The target is UPF0235 protein TERTU_0220, from Gammaproteobacteria.

Target sequence: MPDHYQWHADHLILHCVLQPKASSDAFAGLQADRLKIRITAPPTDGKANAHLVKYLARQFGVAKSDIEIVRGQLSRQKTLQINHPKHIPADALVEQPKI

Starting antibody Fv, with heavy (HC) and light (LC) chains each numbered sequentially: VH: EVQLVQSGAEVKKPGESLKISCKGSGYTFTDSPLGWVRQMPGKGLEWMGMIFPDADEIRYSPSFQGQVTISADKSITTAYLQWSSLKASDTAMYYCARILDSGYTPGMDPWGQGTLVTVSS VL: DIVMTQTPLSSPVTLGQPASISCRSSQSLLYINGNILLSWLQQRPGQPPRLLIYKASNRFSGVPDRFSGSGAGTDFTLKISRVEAEDVGVYYCMQSLQLPLTFGGGTKVEIK

Structure prediction before any mutation:
Amino acid sequence: MPDHYQWHADHLILHCVLQPKASSDAFAGLQADRLKIRITAPPTDGKANAHLVKYLARQFGVAKSDIEIVRGQLSRQKTLQINHPKHIPADALVEQPKI
Amino acid sequence: EVQLVQSGAEVKKPGESLKISCKGSGYTFTDSPLGWVRQMPGKGLEWMGMIFPDADEIRYSPSFQGQVTISADKSITTAYLQWSSLKASDTAMYYCARILDSGYTPGMDPWGQGTLVTVSS
Amino acid sequence: DIVMTQTPLSSPVTLGQPASISCRSSQSLLYINGNILLSWLQQRPGQPPRLLIYKASNRFSGVPDRFSGSGAGTDFTLKISRVEAEDVGVYYCMQSLQLPLTFGGGTKVEIK
């Protein structure tokens, strides 16, 4: 049972571990109970965070303002809130709620 | 009430090891990083590094990488700062502080009372 | 690294008069959610620092309203409208946008 996400009525909670300064943006499977996400952003935490939000907004089909880093701003391990995702990328390993 | 309580003052000689502690209470210890700050006598504040206790993720300032070891024991809500071989230049006040890293209430609060480390030959 | 530069180094003030402290960052402290990740700390003589102001202008819990913060971009100001004896100490700005966390050099407020 994956623990890297939880659905709530109006949002998805996603637990990830970030690998910045990668050669490409990609979901990279699970590491423990977190989704590994590679991003091409520079190594500063502020730029990595901005790039992550931009990447996830495109992947989940939402505006950047629909994605919030609710924990781990300064950590490689982050918890994100994604409001009303329009699309669930297959590689995020997230199952849509039934109904 | 959120509190950080540090271990007592230390008087050491160069070459000795030392491990000082910072015990947190009144909050969920694993929810926030805990940082260490040095204040040399008569000088300003220097961020040494921090630990994310839920992940055992440790981040050092480049100036302190390899000079100290930061660790934590979640079961007793305690963080540690450790030297394997003290130098006279390590004489300073050392603070721990909870780092507020959500982007909504940034900063460092609370701070521990400080641990004075005196290293003299 | 983000360099934080404070002025003045020392601010002797007559009791009951205002004090003003400046902080400049080497780059913008604007976070992706629109918040400015600039904080002000107060360190009274012989005490640990305490948080005064967060997000450039928000007073932390228990901080008197004579303290106010302002600024945007890279230029920030802490003001004490009427300095009291208990306000003696060193004031630091700090940024928490990125690692390493960095502090200004400090401004000593003292009664003349």
């Amino acid at each position: 049972m994956p623990d890297h996400y939880q659905w709530h009525a109006d949002h998805l909670i996603l637990h990830c571990v970030l690998q910045p300064k990668a050669s490409s943006d990609a979901f990279a499977g699970l590491q423990a109970d977190r989704l590994k996400i590679r991003i091409t952003a520079p190594p500063t935490d502020g730029k990595a965070n901005a790039h992550l939000v931009k990447y996830l907004a495109r992947q989940f089909g939402v505006a950047k303002s629909d994605i919030e880093i609710v924990r781990g701003q300064l950590s490689r391990q982050k918890t994100l809130q994604i409001n009303h995702p329009k699309h669930i990328p297959a590689d995020a390993l997230v199952e849509q709620p039934k109904i | 009430e959120v509190q950080l309580v540090q271990s007592g003052a230390e008087v050491k000689k160069p070459g000795e090891s030392l491990k000082i502690s910072c015990k947190g209470s009144g909050y969920t210890f694993t929810d926030s990083p805990l940082g260490w700050v040095r204040q040399m006598p008569g000088k300003g504040l220097e961020w040494m590094g921090m630990i994310f206790p839920d992940a055992d993720e440790i981040r050092y300032s480049p100036s302190f990488q390899g000079q100290v070891t930061i660790s934590a024991d979640k079961s007793i809500t305690t963080a540690y700062l450790q030297w394997s071989s003290l130098k006279a230049s390590d004489t300073a006040m050392y603070y721990c502080a909870r780092i507020l890293d959500s982007g909504y209430t940034p900063g460092m609060d609370p701070w521990g009372q400080g641990t004075l480390v005196t290293v003299s030959s | 690294d983000i360099v934080m530069t404070q002025t003045p180094l020392s601010s002797p003030v007559t009791l009951g008069q205002p004090a003003s402290i400046s902080c400049r960052s080497s780059q913008s402290l604007l976070y992706i959610n629109g918040n400015i990740l600039l904080s002000w700390l107060q360190q009274r003589p012989g005490q640990p620092p305490r948080l005064l102001i967060y997000k450039a202008s928000n007073r932390f819990s228990g901080v008197p309203d004579r303290f106010s913060g302002s600024g945007a971009g890279t230029d920030f100001t802490l003001k004490i409208s009427r300095v009291e004896a208990e306000d003696v100490g060193v004031y630091y700005c700090m940024q928490s946008l990125q690692l390493p966390l960095t502090f200004g050099g400090g401004t000593k407020v003292e009664i003349k």

Every structure and outcome here comes from prediction rather than measurement.

## Round 1: HC 101

Is the variant with D to Y at HC position 101 predicted to bind the target more tightly than the starting design? No; predicted binding is far weaker.

HC D101 rests against target G72 and L74, and its backbone hydrogen-bonds to that of target Q73. The variant cannot be placed reliably, perhaps because a bulky ring does not fit so close to this loop. The start remains the baseline.

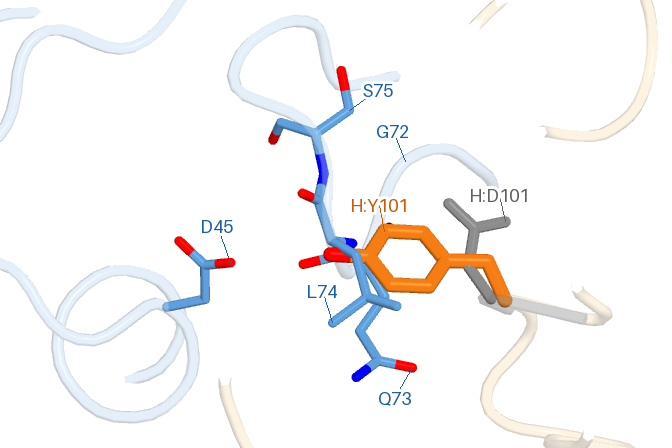
D to Y at HC 101, overlaid on the baseline pose, with the old side chain gray, the new one orange and target G72, Q73 and L74 blue. These views use one predicted model apiece and draw its polar contacts as dashes; some don't hold up in repeat predictions, and the text doesn't count them.

## Round 2: HC 99 and 104

Does changing I to W at HC position 99 and Y to S at HC position 104 help or hurt? It is predicted to help, and both changes enter the baseline.

HC I99 only grazes target L74, whereas the larger tryptophan packs against it. The serine gives up the tyrosine's packing and hydrogen bond with target E68. Elsewhere, LC Y31 gains a hydrogen bond to target N49, while HC M50 and HC D101 lose contact with target L74. Neither change can be credited alone.

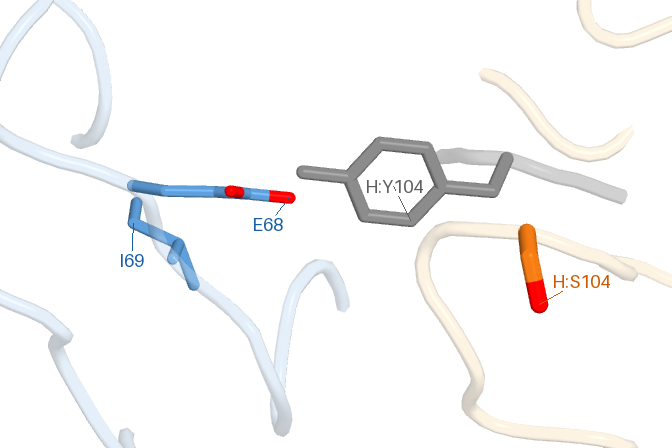
Y to S at HC 104, beside target E68 and I69.

## Round 3: LC 32 and 98

If I became D at LC position 32 and Q became K at LC position 98, would predicted binding suffer? Yes, severely, so the baseline stays.

LC I32 lies against N49 and A50 on a target helix, and LC Q98 against target D45. The variant has no dependable pose. Burying a carboxylate in place of a hydrophobic side chain may be costly, though the lysine could also be responsible.

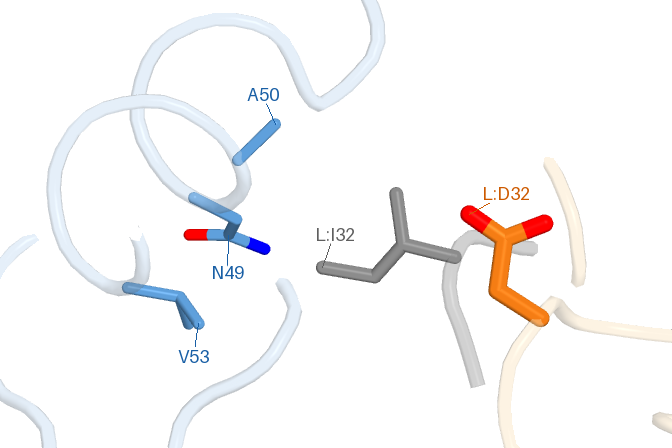
I to D at LC 32, beside target N49, A50 and V53.

## Round 4: LC 31 and 32

Are Y to G at LC position 31 and I to S at LC position 32 likely to make the binder stickier? No, predicted binding is about the same, and neither is kept.

Glycine loses the tyrosine's hydrogen bond to target N49 and its contact with target Q73, but serine still touches target N49 and A50. New contacts, including a salt bridge from HC R59 to target D45, may offset the losses.

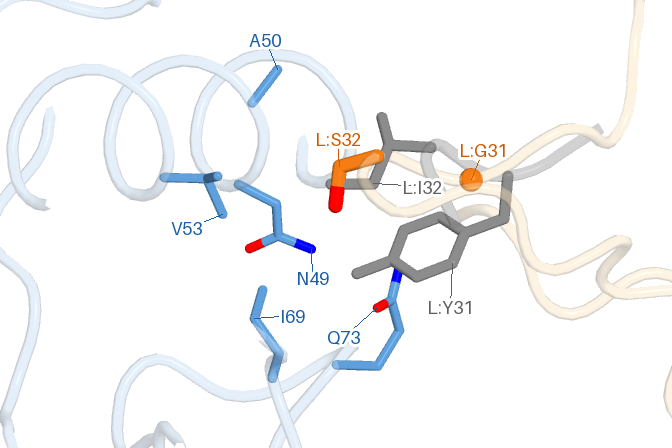
Y to G at LC 31 and I to S at LC 32, near target N49, A50 and Q73.

## Round 5: LC 31

Is the variant with Y to K at LC position 31 predicted to bind more tightly than the baseline? No; modelled binding is much weaker, and the change is dropped.

No trustworthy pose emerges. Since round 4 tolerates losing the tyrosine's contacts with target N49 and Q73, the likelier problem is the long, positively charged replacement.

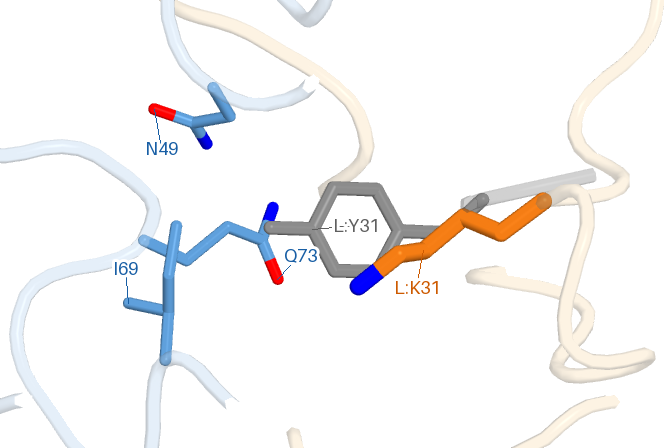
Y to K at LC 31, overlaid on the baseline pose near target N49, I69 and Q73.

## Round 6: LC 31 and 98

Does changing Y to R at LC position 31 and Q to R at LC position 98 help or hurt? It hurts predicted binding badly, and the baseline stands.

Arginine at LC 98 might seem a natural partner for target D45, which the glutamine touches, but the complex cannot be modelled with confidence. The result echoes rounds 3 and 5, suggesting that added positive charge suits this part of the interface poorly.

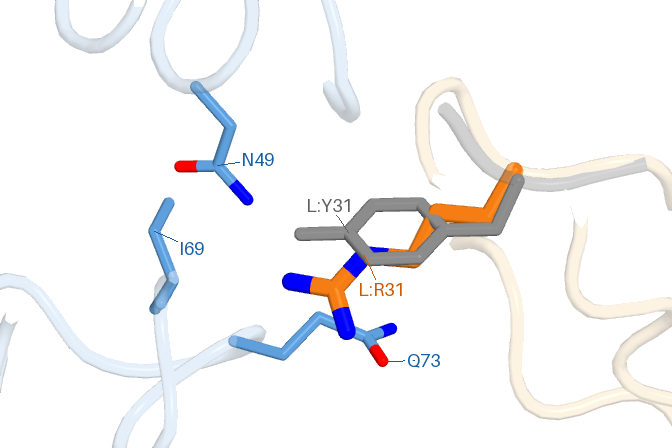
Y to R at LC 31, overlaid on the baseline pose near target N49, I69 and Q73.

## Round 7: HC 52 and 57

If F became D at HC position 52 and E became Y at HC position 57, would predicted binding suffer? Yes, greatly, and neither is kept.

HC F52 covers target L74 and S75, while HC E57 lies against target R76 and hydrogen-bonds to its backbone. The variant's placement is uncertain. Aspartate is plausibly a poor neighbour for leucine, but the two effects cannot be separated.

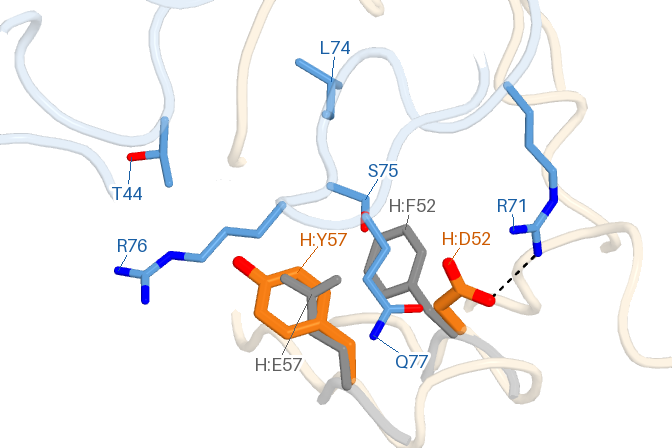
F to D at HC 52 and E to Y at HC 57, near target L74, S75 and R76.

## Round 8: LC 31

Is Y to Q at LC position 31 likely to make the binder stickier? Yes, it is predicted to be stickier, and this becomes the baseline.

The tyrosine leans on target Q73 and hydrogen-bonds to target N49; glutamine hydrogen-bonds to that Q73 instead. A neutral amide, able to donate and accept hydrogen bonds, seems a good match for another glutamine. LC I32 also trades target N49 for V53 and K64, and HC R59 gains a salt bridge to target D45.

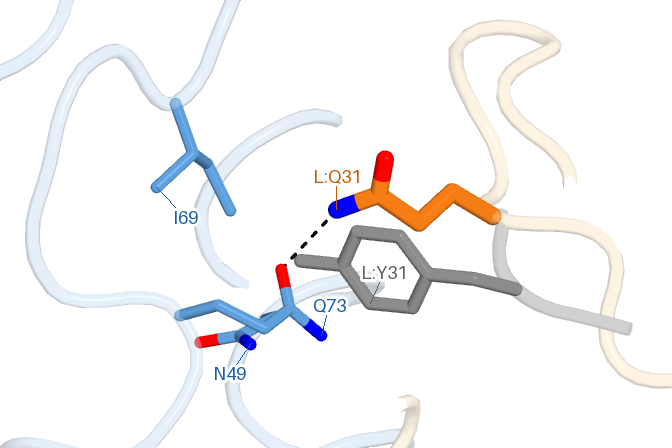
Y to Q at LC 31, near target N49, I69 and Q73.

## Round 9: HC 99 and LC 96

Is the variant with W to I at HC position 99 and S to F at LC position 96 predicted to bind more tightly than the baseline? Yes, modelled binding is tighter, and both carry forward.

The restored HC I99 again only brushes target L74. LC 96 scarcely reaches target Q73 and L74 as either residue. HC D31 gains a salt bridge to target R71, while HC R59 loses its own to target D45. These contacts do not clearly explain the gain.

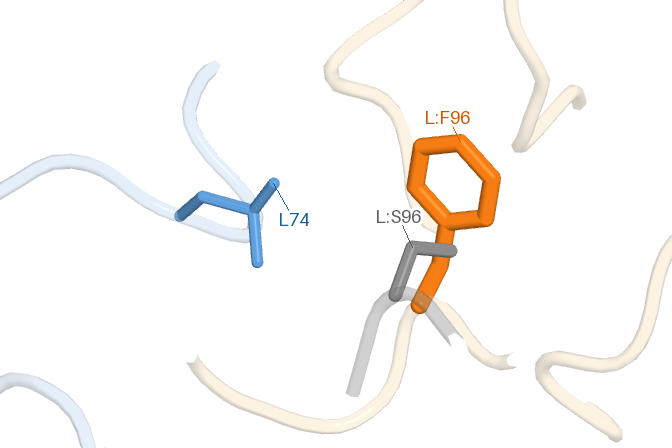
S to F at LC 96, near target L74.

## Round 10: HC 101 and LC 33

Does changing D to G at HC position 101 and N to F at LC position 33 help or hurt? It is predicted to hurt greatly, so both are dropped.

HC D101 now nestles against target G72, Q73 and L74, hydrogen-bonding along their backbone, and LC N33 bonds to the backbone of target I67. Neither replacement offers side-chain hydrogen bonds, which may explain why no reliable pose appears.

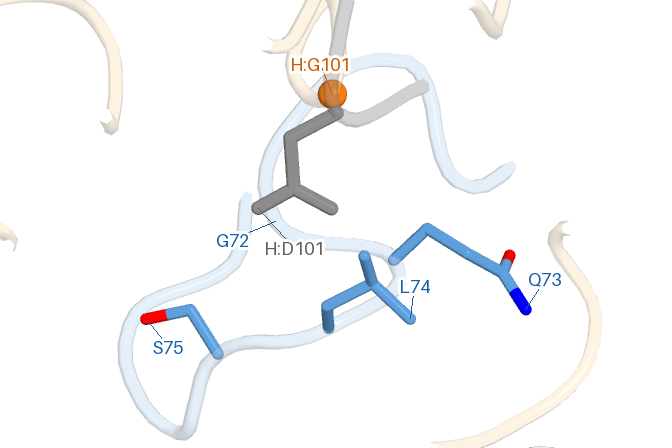
D to G at HC 101, overlaid on the baseline pose near target G72, Q73 and L74.

## Round 11: HC 31 and LC 97

If D became N at HC position 31 and L became M at LC position 97, would predicted binding suffer? No, it would hold roughly steady, and the baseline stays.

HC N31 still touches target R71 but, being neutral, loses the salt bridge, which suggests the bridge is dispensable. Like the leucine, LC M97 only skims the target around G46 and Q73.

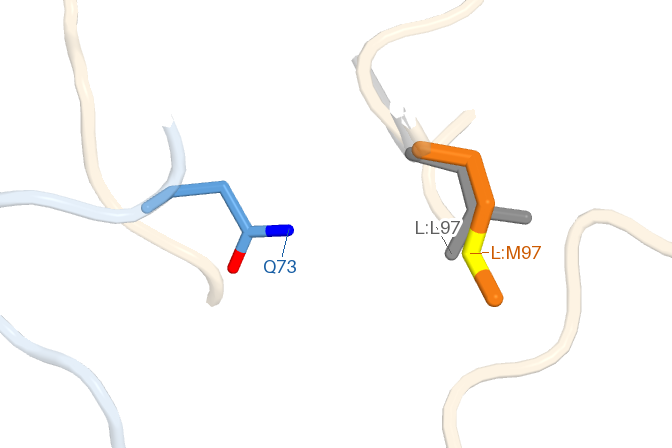
L to M at LC 97, near target Q73.

## Round 12: LC 32 and 33

Are I to L at LC position 32 and N to D at LC position 33 likely to make the binder stickier? No, it is predicted to be far less sticky, and neither is kept.

LC I32 reaches target A50, V53, K54 and K64; the differently branched leucine keeps only the alanine. LC D33 loses the bond to the backbone of target I67, plausibly because aspartate lacks asparagine's donor group. The baseline's hydrogen bonds from HC S104 and LC N35 to target E68 also disappear.

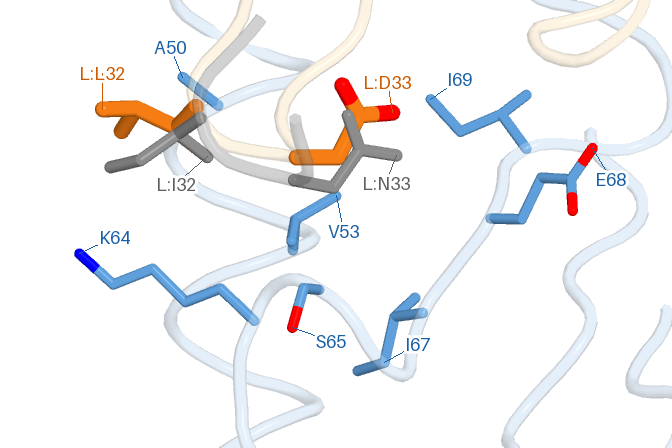
I to L at LC 32 and N to D at LC 33, near target A50, V53, K64, I67 and E68.

## Round 13: HC 32

Is the variant with S to D at HC position 32 predicted to bind more tightly than the baseline? No, modelled binding is essentially unchanged, and the serine stays.

Neither residue makes lasting contact with the target. Neighbouring HC D31 loses its packing and salt bridge with target R71, another hint that this pairing matters little.

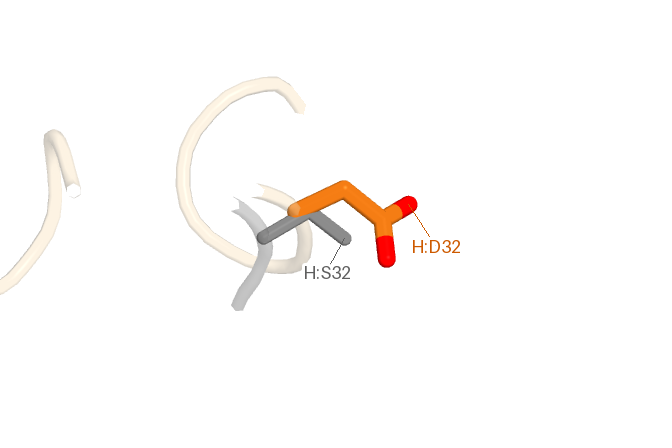
S to D at HC 32, with no target residue close enough to draw.

## Round 14: HC 101 and LC 33

Does changing D to G at HC position 101 and N to E at LC position 33 help or hurt? It sharply hurts predicted binding, and the baseline stands.

As in round 10, the changes remove side chains that bond to the target backbone at I67, Q73 and L74, and the pose is unresolved. The shared glycine is a suspect, but it is not tested alone.

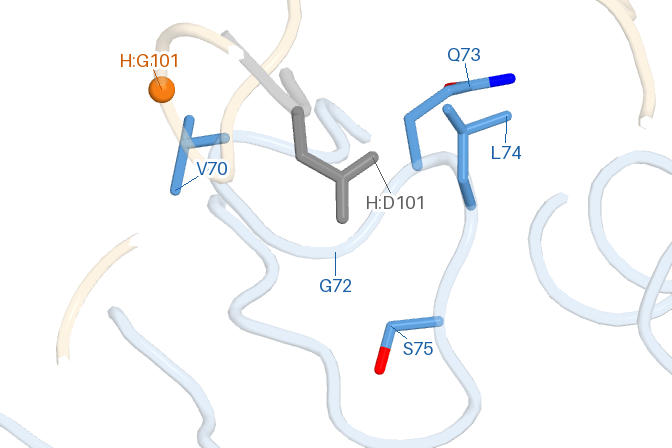
D to G at HC 101, overlaid on the baseline pose near target V70, G72, Q73 and L74.

## Round 15: LC 99

If L became H at LC position 99, would predicted binding suffer? No, it would actually improve, and histidine joins the baseline.

The leucine's contact with target L74 gives way to a backbone hydrogen bond with target D45. HC R59 regains its salt bridge to that aspartate and bonds to the backbone of target L74, while LC L97 adds a backbone bond to target Q73. A polar residue may accommodate this network better.

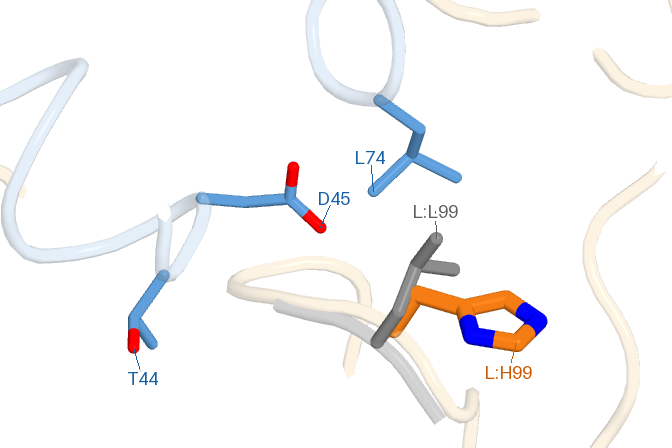
L to H at LC 99, near target T44, D45 and L74.

## Round 16: HC 101

Is D to V at HC position 101 likely to make the binder stickier? No, it is expected to be far less sticky, so aspartate stays.

Valine touches only target Q73 and loses the hydrogen bonds along target G72 to L74. HC S102 also lets go of target V70. A branched, nonpolar side chain apparently cannot support this pairing with exposed backbone.

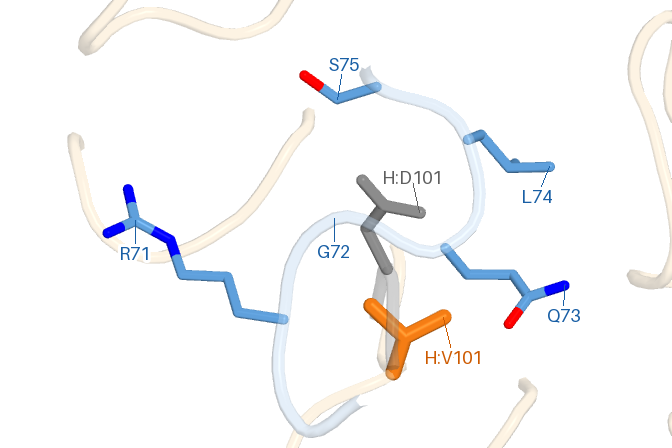
D to V at HC 101, near target G72, Q73 and L74.

## Which design comes out best?

The round 15 design is predicted to bind far better than the start. It carries Y to S at HC 104, Y to Q at LC 31, S to F at LC 96 and L to H at LC 99.

Its sequence: VH: EVQLVQSGAEVKKPGESLKISCKGSGYTFTDSPLGWVRQMPGKGLEWMGMIFPDADEIRYSPSFQGQVTISADKSITTAYLQWSSLKASDTAMYYCARILDSGSTPGMDPWGQGTLVTVSS VL: DIVMTQTPLSSPVTLGQPASISCRSSQSLLQINGNILLSWLQQRPGQPPRLLIYKASNRFSGVPDRFSGSGAGTDFTLKISRVEAEDVGVYYCMQFLQHPLTFGGGTKVEIK

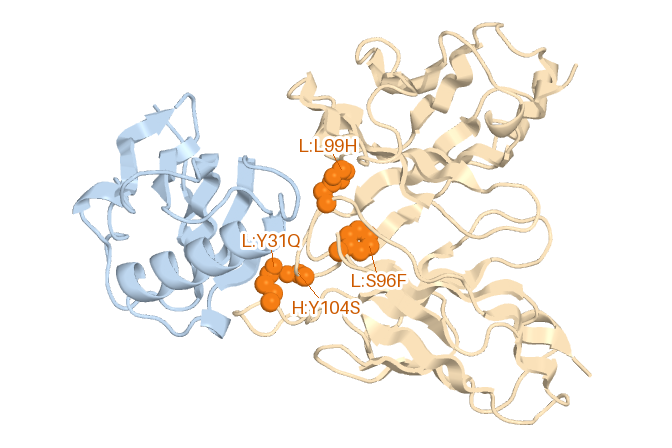
The whole final complex, with the target pale blue, the binder pale orange and side chains that differ from the start as orange spheres.

## What does this target want from a binder?

The predictions favor hydrogen bonds along the target backbone from I67 to L74, supplied by HC D101, HC S102, HC G103 and LC N33. The aspartate has the strongest support, since every variant replacing it fares far worse.

They also favor neutral glutamine at LC 31, facing target Q73, and histidine at LC 99, near target D45. In the best model, hydrophobic HC M50, HC F52 and LC L101 surround target L74, LC I32 meets target A50 and V53, and small polar HC S104 and LC N35 bond to target E68.

The predictions argue against tyrosine or valine at HC 101 and positive charge at LC 31. On the weaker evidence of paired changes, they also discourage glycine at HC 101, positive charge at LC 98, and acidic residues at LC 32, LC 33 or HC 52.